Q: The target is D-alanyl-D-alanine dipeptidase from Pseudomonadota: MLVEITPEAFDVRLDLRYASADNFTGQPVYGRAACYLHADAVPLLQHAIDLAALQGFRLRLFDGFRPSEAQWALWGHTPDAEFLADPRRGSPHSMGAAIDLTLEDARTGEILDMGTGFDDMCEASHHGSTAISTEAQRNRFLLLGIMSTAGWDFYSKEWWHYQLFRPRGRYPVLRDGEACPALMPPGTPRAPDVVTDAAPGSLPSGGI

The starting minibinder is: SDDDDEELEKELEELLSKLNEEEKKFVLFQYELPKKLFPNFKRSPEFKRKFLKDMIEYAEEIIEKKQQ

Computed backbone of the complex, before any changes:
Amino acid sequence: MLVEITPEAFDVRLDLRYASADNFTGQPVYGRAACYLHADAVPLLQHAIDLAALQGFRLRLFDGFRPSEAQWALWGHTPDAEFLADPRRGSPHSMGAAIDLTLEDARTGEILDMGTGFDDMCEASHHGSTAISTEAQRNRFLLLGIMSTAGWDFYSKEWWHYQLFRPRGRYPVLRDGEACPALMPPGTPRAPDVVTDAAPGSLPSGGI
Amino acid sequence: SDDDDEELEKELEELLSKLNEEEKKFVLFQYELPKKLFPNFKRSPEFKRKFLKDMIEYAEEIIEKKQQ
């Protein structure tokens, strides 16, 4: 079951990059700007929201559930396993088990400097990078501390990506409209089923 | 080279001819979807070649499973 994550219900900021042109494809992927997460993620998200608020920050969400069709579209744009999770194996996002986010100042809305942008797939975006300013390093550690304390796992190559514990084998890869109202534009072809996502112990290929 | 791309295209066409309509849709889905979703979509020659190889591999897997 997927749960809609709204500013009204969760006191977060939505900045859904695949619902706008502000992403690496240069174009919207979703036809509707909405964020969903698996119900198991909701307590962890609420905990992270509360921790961030105590530090004067609000979570700013770039993405949550990504229908399998969206992952296929990203893959078809840039078929590079170093950059994207292969949709035939599935992304934790397509399981409703991952979130991409940053922090903003809760009073001003100013986005904290993280040294690189969302989806900048380079070594400077890896956790622990020293190729960015010390301020950006501290901000990434702040986000990591908040999210990890709230129970989220991080992905070493993407400072913005967090996920539920070992989502592969626990959560199925979902197509658009299967567990929440459709996100993809009308007329989007249905993605093939992802059979290997049901196998216990399968490892995810990557975060995006 | 352009000659290598043409050889991959011919190989893919041959493999697709061995598939039914649903199987062809599976193989072509990753290639066709961005064209439907993204106005003025252009694929770089480098990505086109990589994509052709991926589709050939997928088609071969389907054919192999059918023969088992």

A: All structures and binding outcomes here are predicted rather than measured.

Q: What does D54S do in the binder's third helix?

A: Computed binding goes down. Asp54 has no stable contact with the target, and the serine variant cannot be placed reliably, so the contacts offer no explanation. The start remains the running best.

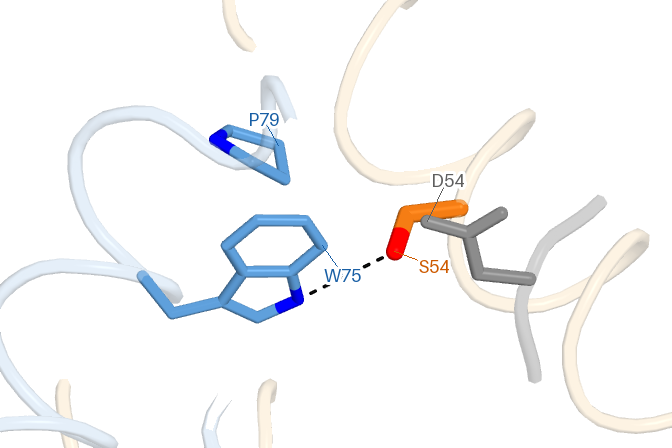
D54S with target Trp75 and Pro79, showing the old side chain in gray, the new one in orange and target residues in blue. Only one of the repeated predictions is pictured each time, with dashes for its possible hydrogen bonds; the text goes by what most predictions agree on, which may be fewer bonds.

Q: And F47Q, in the same helix?

A: It scores above the start and becomes the running best. Phe47 rests against target Thr78 and Pro79, whereas Gln47 only grazes His77. Elsewhere, binder Lys25 gains a hydrogen bond to the backbone of target Arg190, so the benefit may be indirect.

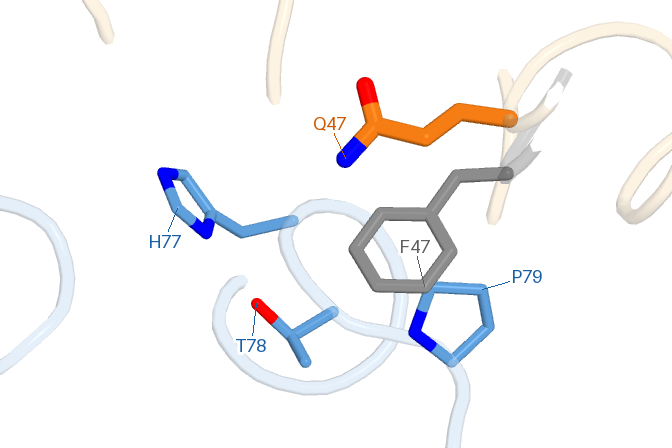
F47Q with target His77, Thr78 and Pro79.

Q: What about adding E46K+F51I, both in helix 3?

A: Predicted affinity is higher, and both are kept. Binder position 46 makes no lasting contact either way, while Ile51, like Phe51, meets target Gly76 and Pro79. Salt bridges appear from binder Lys50 to target Asp80 and from binder Asp54 to target Arg88, although the Lys25 bond is lost. The helix may sit better, but neither substitution can be credited alone.

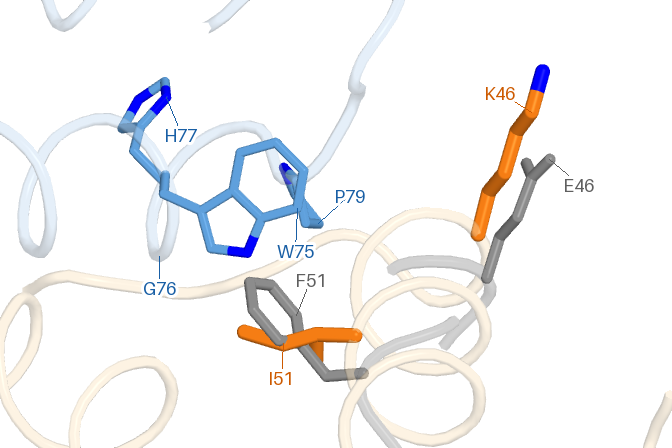
E46K+F51I with target Trp75, Gly76, His77 and Pro79.

Q: How does L33Y fare in helix 2?

A: It scores far below the running best. Leu33 nestles among target Trp72, Ala73 and Pro189. Tyrosine keeps these, reaches Glu69 and hydrogen-bonds to the Pro189 backbone, but binder Phe29 loses target Pro189 and binder Ile51 loses target Gly76. The larger ring probably disturbs the surrounding fit.

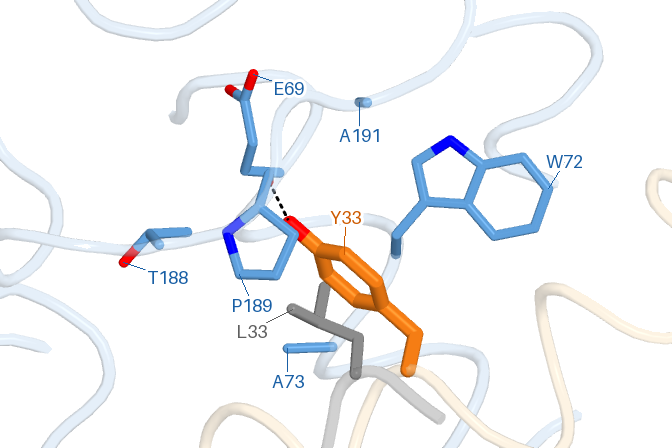
L33Y with target Glu69, Trp72, Ala73 and Pro189.

Q: And K36G, a turn further along?

A: Computed binding goes down sharply. Lys36 lies against target Pro189, and glycine has no side chain to maintain that contact. Glycine also tends to destabilize helices, which may add to the cost.

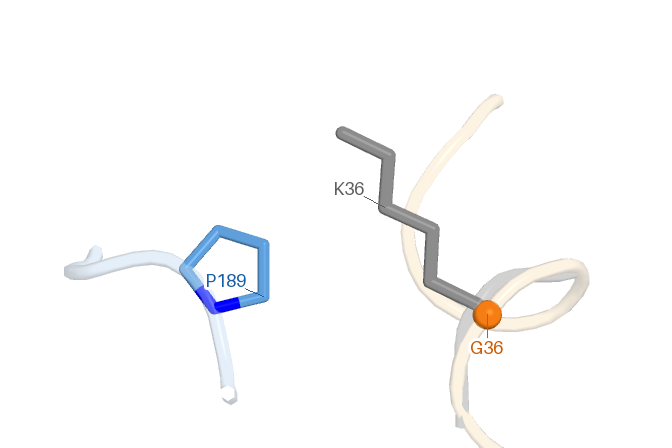
K36G with target Pro189.

Q: What happens with F29V in helix 2?

A: It underperforms by a wide margin in silico. Phe29 spans target Trp72 and the loop from Pro189 to Pro192; valine reaches only Trp72, apparently too short to link them. The salt bridges of binder Lys50 and Asp54 also disappear, while binder Glu57 pairs with target Arg88.

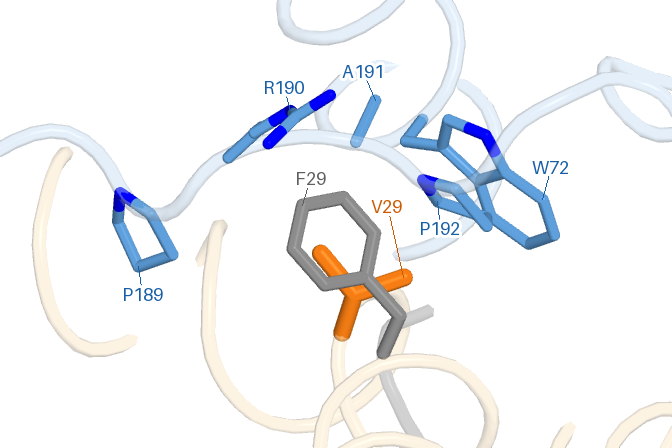
F29V with target Trp72 and Pro189 through Pro192.

Q: How does L33E compare?

A: Predicted affinity is far lower. Glu33 retains target Ala73 but loses the leucine's contacts with Trp72 and Pro189. A carboxylate is costly to take out of water and probably suits this nonpolar patch poorly.

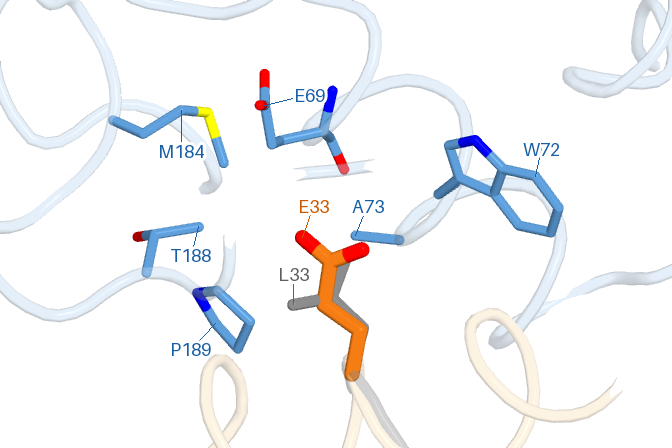
L33E with target Glu69, Trp72, Ala73 and Pro189.

Q: What about F41L+K50G?

A: The pair scores far below the running best. In the binder's loop, Phe41 leans on target His77, whereas leucine only brushes His77 and Gln27. In helix 3, Gly50 gives up the salt bridge to target Asp80 and scarcely reaches Pro79. Either loss could matter.

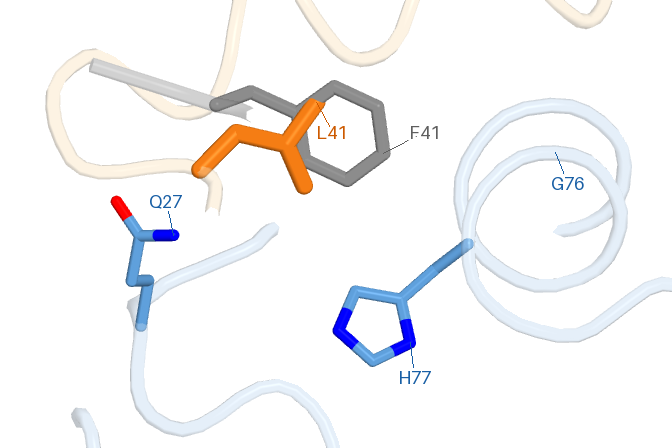
F41L with target Gln27, Gly76 and His77.

Q: And Q30V, in helix 2?

A: Computed binding goes down. Gln30 touches target Trp72 and Trp75 and hydrogen-bonds to the latter; valine keeps only Trp72, suggesting that reach and a polar tip help here. Binder Lys50 and Asp54 lose their salt bridges and Ile51 leaves target Gly76, though binder Glu61 pairs with target Arg88.

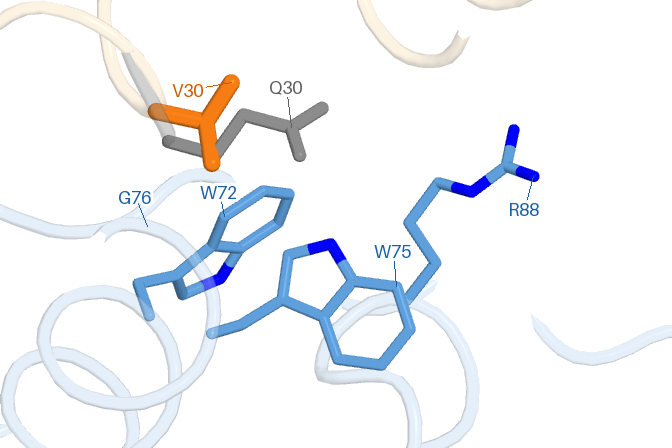
Q30V with target Trp72, Trp75, Gly76 and Arg88.

Q: What does R43V do in the binder's loop?

A: Predicted affinity is much lower. Arg43 hydrogen-bonds to the backbone of target Gly76, which valine's side chain cannot do, and binder Ile51 loses Gly76 too. The arginine plausibly anchors the loop near the end of the target helix.

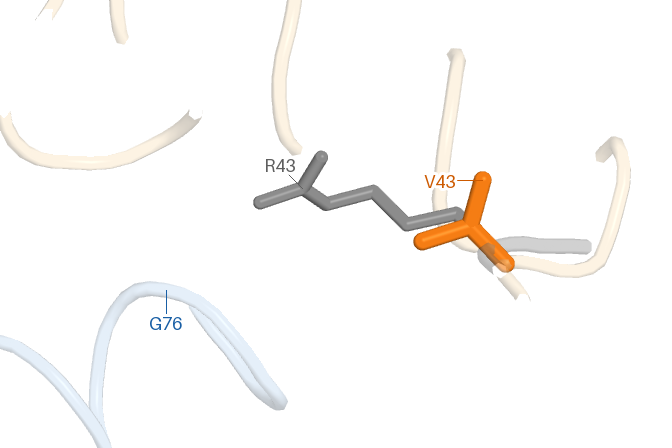
R43V with target Gly76.

Q: How about F29A+I51F?

A: It underperforms heavily in silico. No reliable binding arrangement emerges, so the new contacts are unknown. Alanine removes the ring between target Trp72 and the Pro189 loop, while Phe51 restores the starting residue beside target Gly76 and Pro79. F29V makes the missing ring a likely contributor, but the effects are not separated.

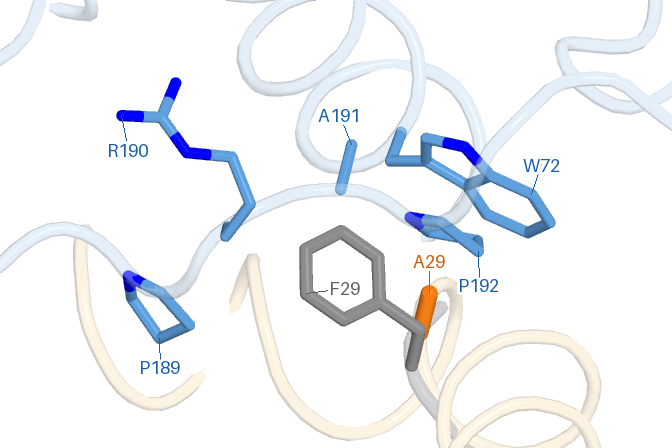
F29A with target Trp72 and Pro189 through Pro192.

Q: And L33A+I51V?

A: Computed binding goes down steeply. Ala33 keeps target Ala73 but loses Trp72 and Pro189, and Val51 keeps target Pro79 but loses Gly76. Shortening both side chains probably leaves gaps in the interface.

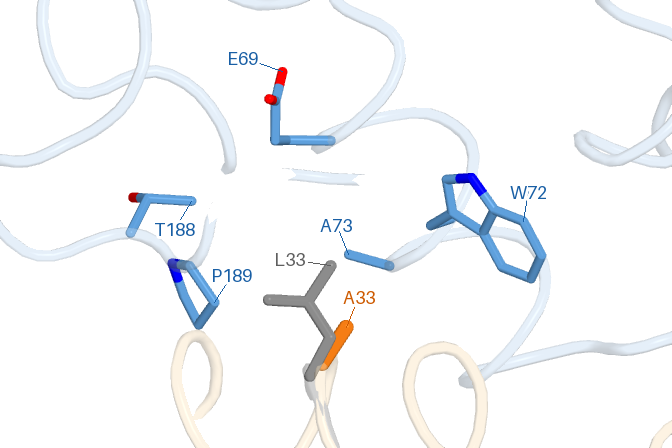
L33A with target Trp72, Ala73 and Pro189.

Q: What comes of F29Y+F41Y?

A: This variant scores below the running best. Both rings keep their contacts and add hydrogen bonds to the target backbone, Tyr29 at Pro189 and Tyr41 at Gly76 and His77. The contacts do not explain the drop or show which substitution causes it.

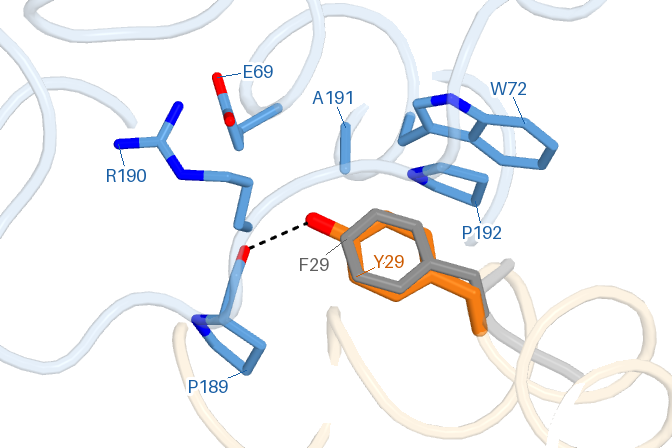
F29Y with target Glu69, Trp72 and Pro189 through Pro192.

Q: How does Q30E fare?

A: It outperforms the running best in silico and joins F47Q and E46K+F51I. Glu30 preserves the glutamine's contacts with target Trp72 and Trp75, including the hydrogen bond, and adds a salt bridge to Arg88. A similar shape with a complementary charge likely explains the gain. Binder Phe26 also reaches target Val194.

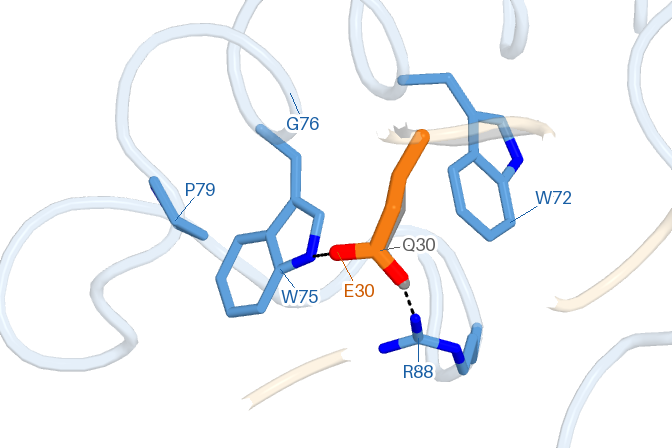
Q30E with target Trp72, Trp75 and Arg88.

Q: What about K36E+L37Q, at the end of helix 2?

A: Predicted affinity is far lower. Glu36 retains little of the lysine's contact with target Pro189. Gln37 trades the leucine's contacts with target Pro185 and Thr188 for a hydrogen bond to the Val29 backbone. Binder Glu30 and Lys50 lose their salt bridges, and Phe26 leaves target Val194. This proline-rich surface seems to prefer hydrocarbon, though neither substitution is isolated.

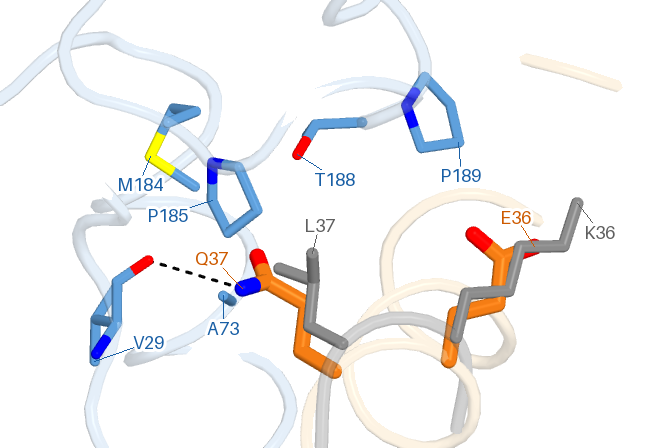
K36E+L37Q with target Val29, Pro185, Thr188 and Pro189.

Q: And F29Y+D54S?

A: Computed binding goes up, and both are carried forward. Tyr29 keeps the ring's contacts and hydrogen-bonds to the backbone of target Pro189 and Ala191. Ser54, like Asp54 in the running best, touches and hydrogen-bonds to target Trp75, but holds target Arg88 through a backbone hydrogen bond instead of a salt bridge. Arg88 now pairs with binder Glu57 rather than Glu30. Binder Tyr58 gains target Trp72, while binder Phe26 loses target Val194.

Each substitution appears earlier in a lower-scoring variant, so their value seems to depend on the surrounding sequence.

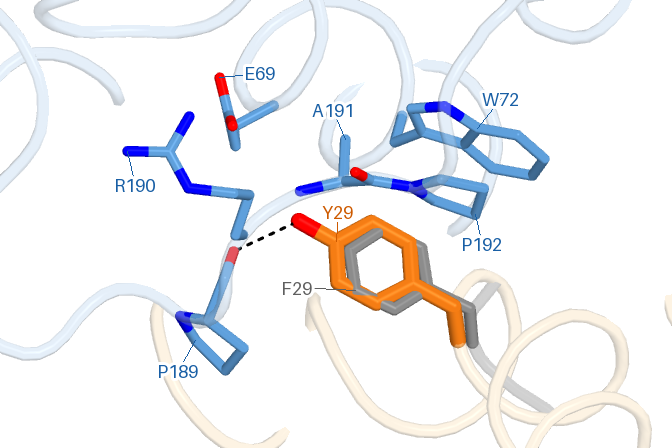
F29Y with target Trp72, Pro189, Arg190, Ala191 and Pro192.

Q: What does Y29G+I51V do?

A: It scores far below the running best. Gly29 loses the target's Pro189 loop and only skims Trp72, while Val51 still meets target Pro79. The binder shifts: its Glu30 loses the contact with target Trp72 and the bond to Trp75, and its Phe26 moves from target Pro192 to Arg88, Val194 and Val195. This fits the idea that the ring at 29 holds the binder in place.

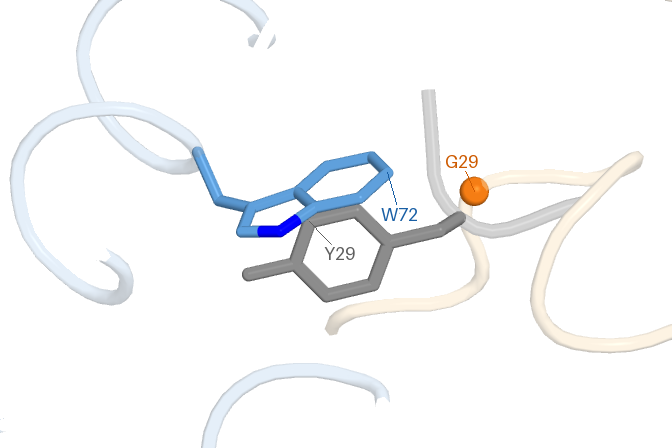
Y29G with target Trp72, the old binder laid onto the new pose.

Q: And F26L, in helix 2?

A: Predicted affinity is about the same, so Phe26 stays. Leucine also contacts target Pro192, suggesting that a ring is optional here. Binder Glu30 replaces Glu57 as the partner of target Arg88, and binder Tyr58 loses target Trp72.

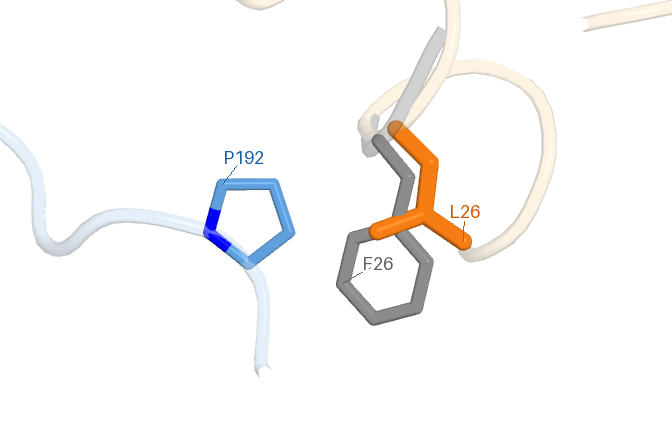
F26L with target Pro192.

Q: Which design ranks highest overall?

A: The variant carrying F29Y+Q30E+E46K+F47Q+F51I+D54S, whose predicted affinity is far higher than the start's and whose interface is modelled with confidence: SDDDDEELEKELEELLSKLNEEEKKFVLYEYELPKKLFPNFKRSPKQKRKILKSMIEYAEEIIEKKQQ

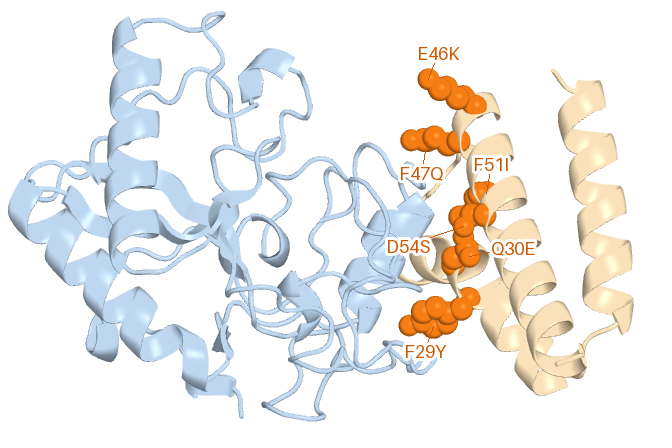
The final complex, with the target pale blue, the binder pale orange and side chains that differ from the start as orange spheres.

Q: What does this target want from a binder?

A: The predictions favor a helix that links target Trp72 to the loop around Pro189. That calls for an aromatic ring at binder position 29 and leucine at 33, with Lys36 and Leu37 covering the target's prolines. Position 26 accepts phenylalanine or leucine.

Around that core, they favor binder Glu30 bonding to target Trp75, binder Phe41 against target His77, and binder Arg43 reaching the backbone of target Gly76. In helix 3, glutamine is preferred to phenylalanine at 47. The best design also sets its Lys50, Ile51, Ser54 and Glu57 against target Asp80, Pro79, Trp75 and Arg88 respectively, though their individual benefits are not established.

The predictions argue against small residues at 29, a bulky ring or negative charge at 33, glycine at 36 and valine at 30 or 43. Extra hydrogen bonds do not reliably raise computed binding, so each is best judged together with the fit around it.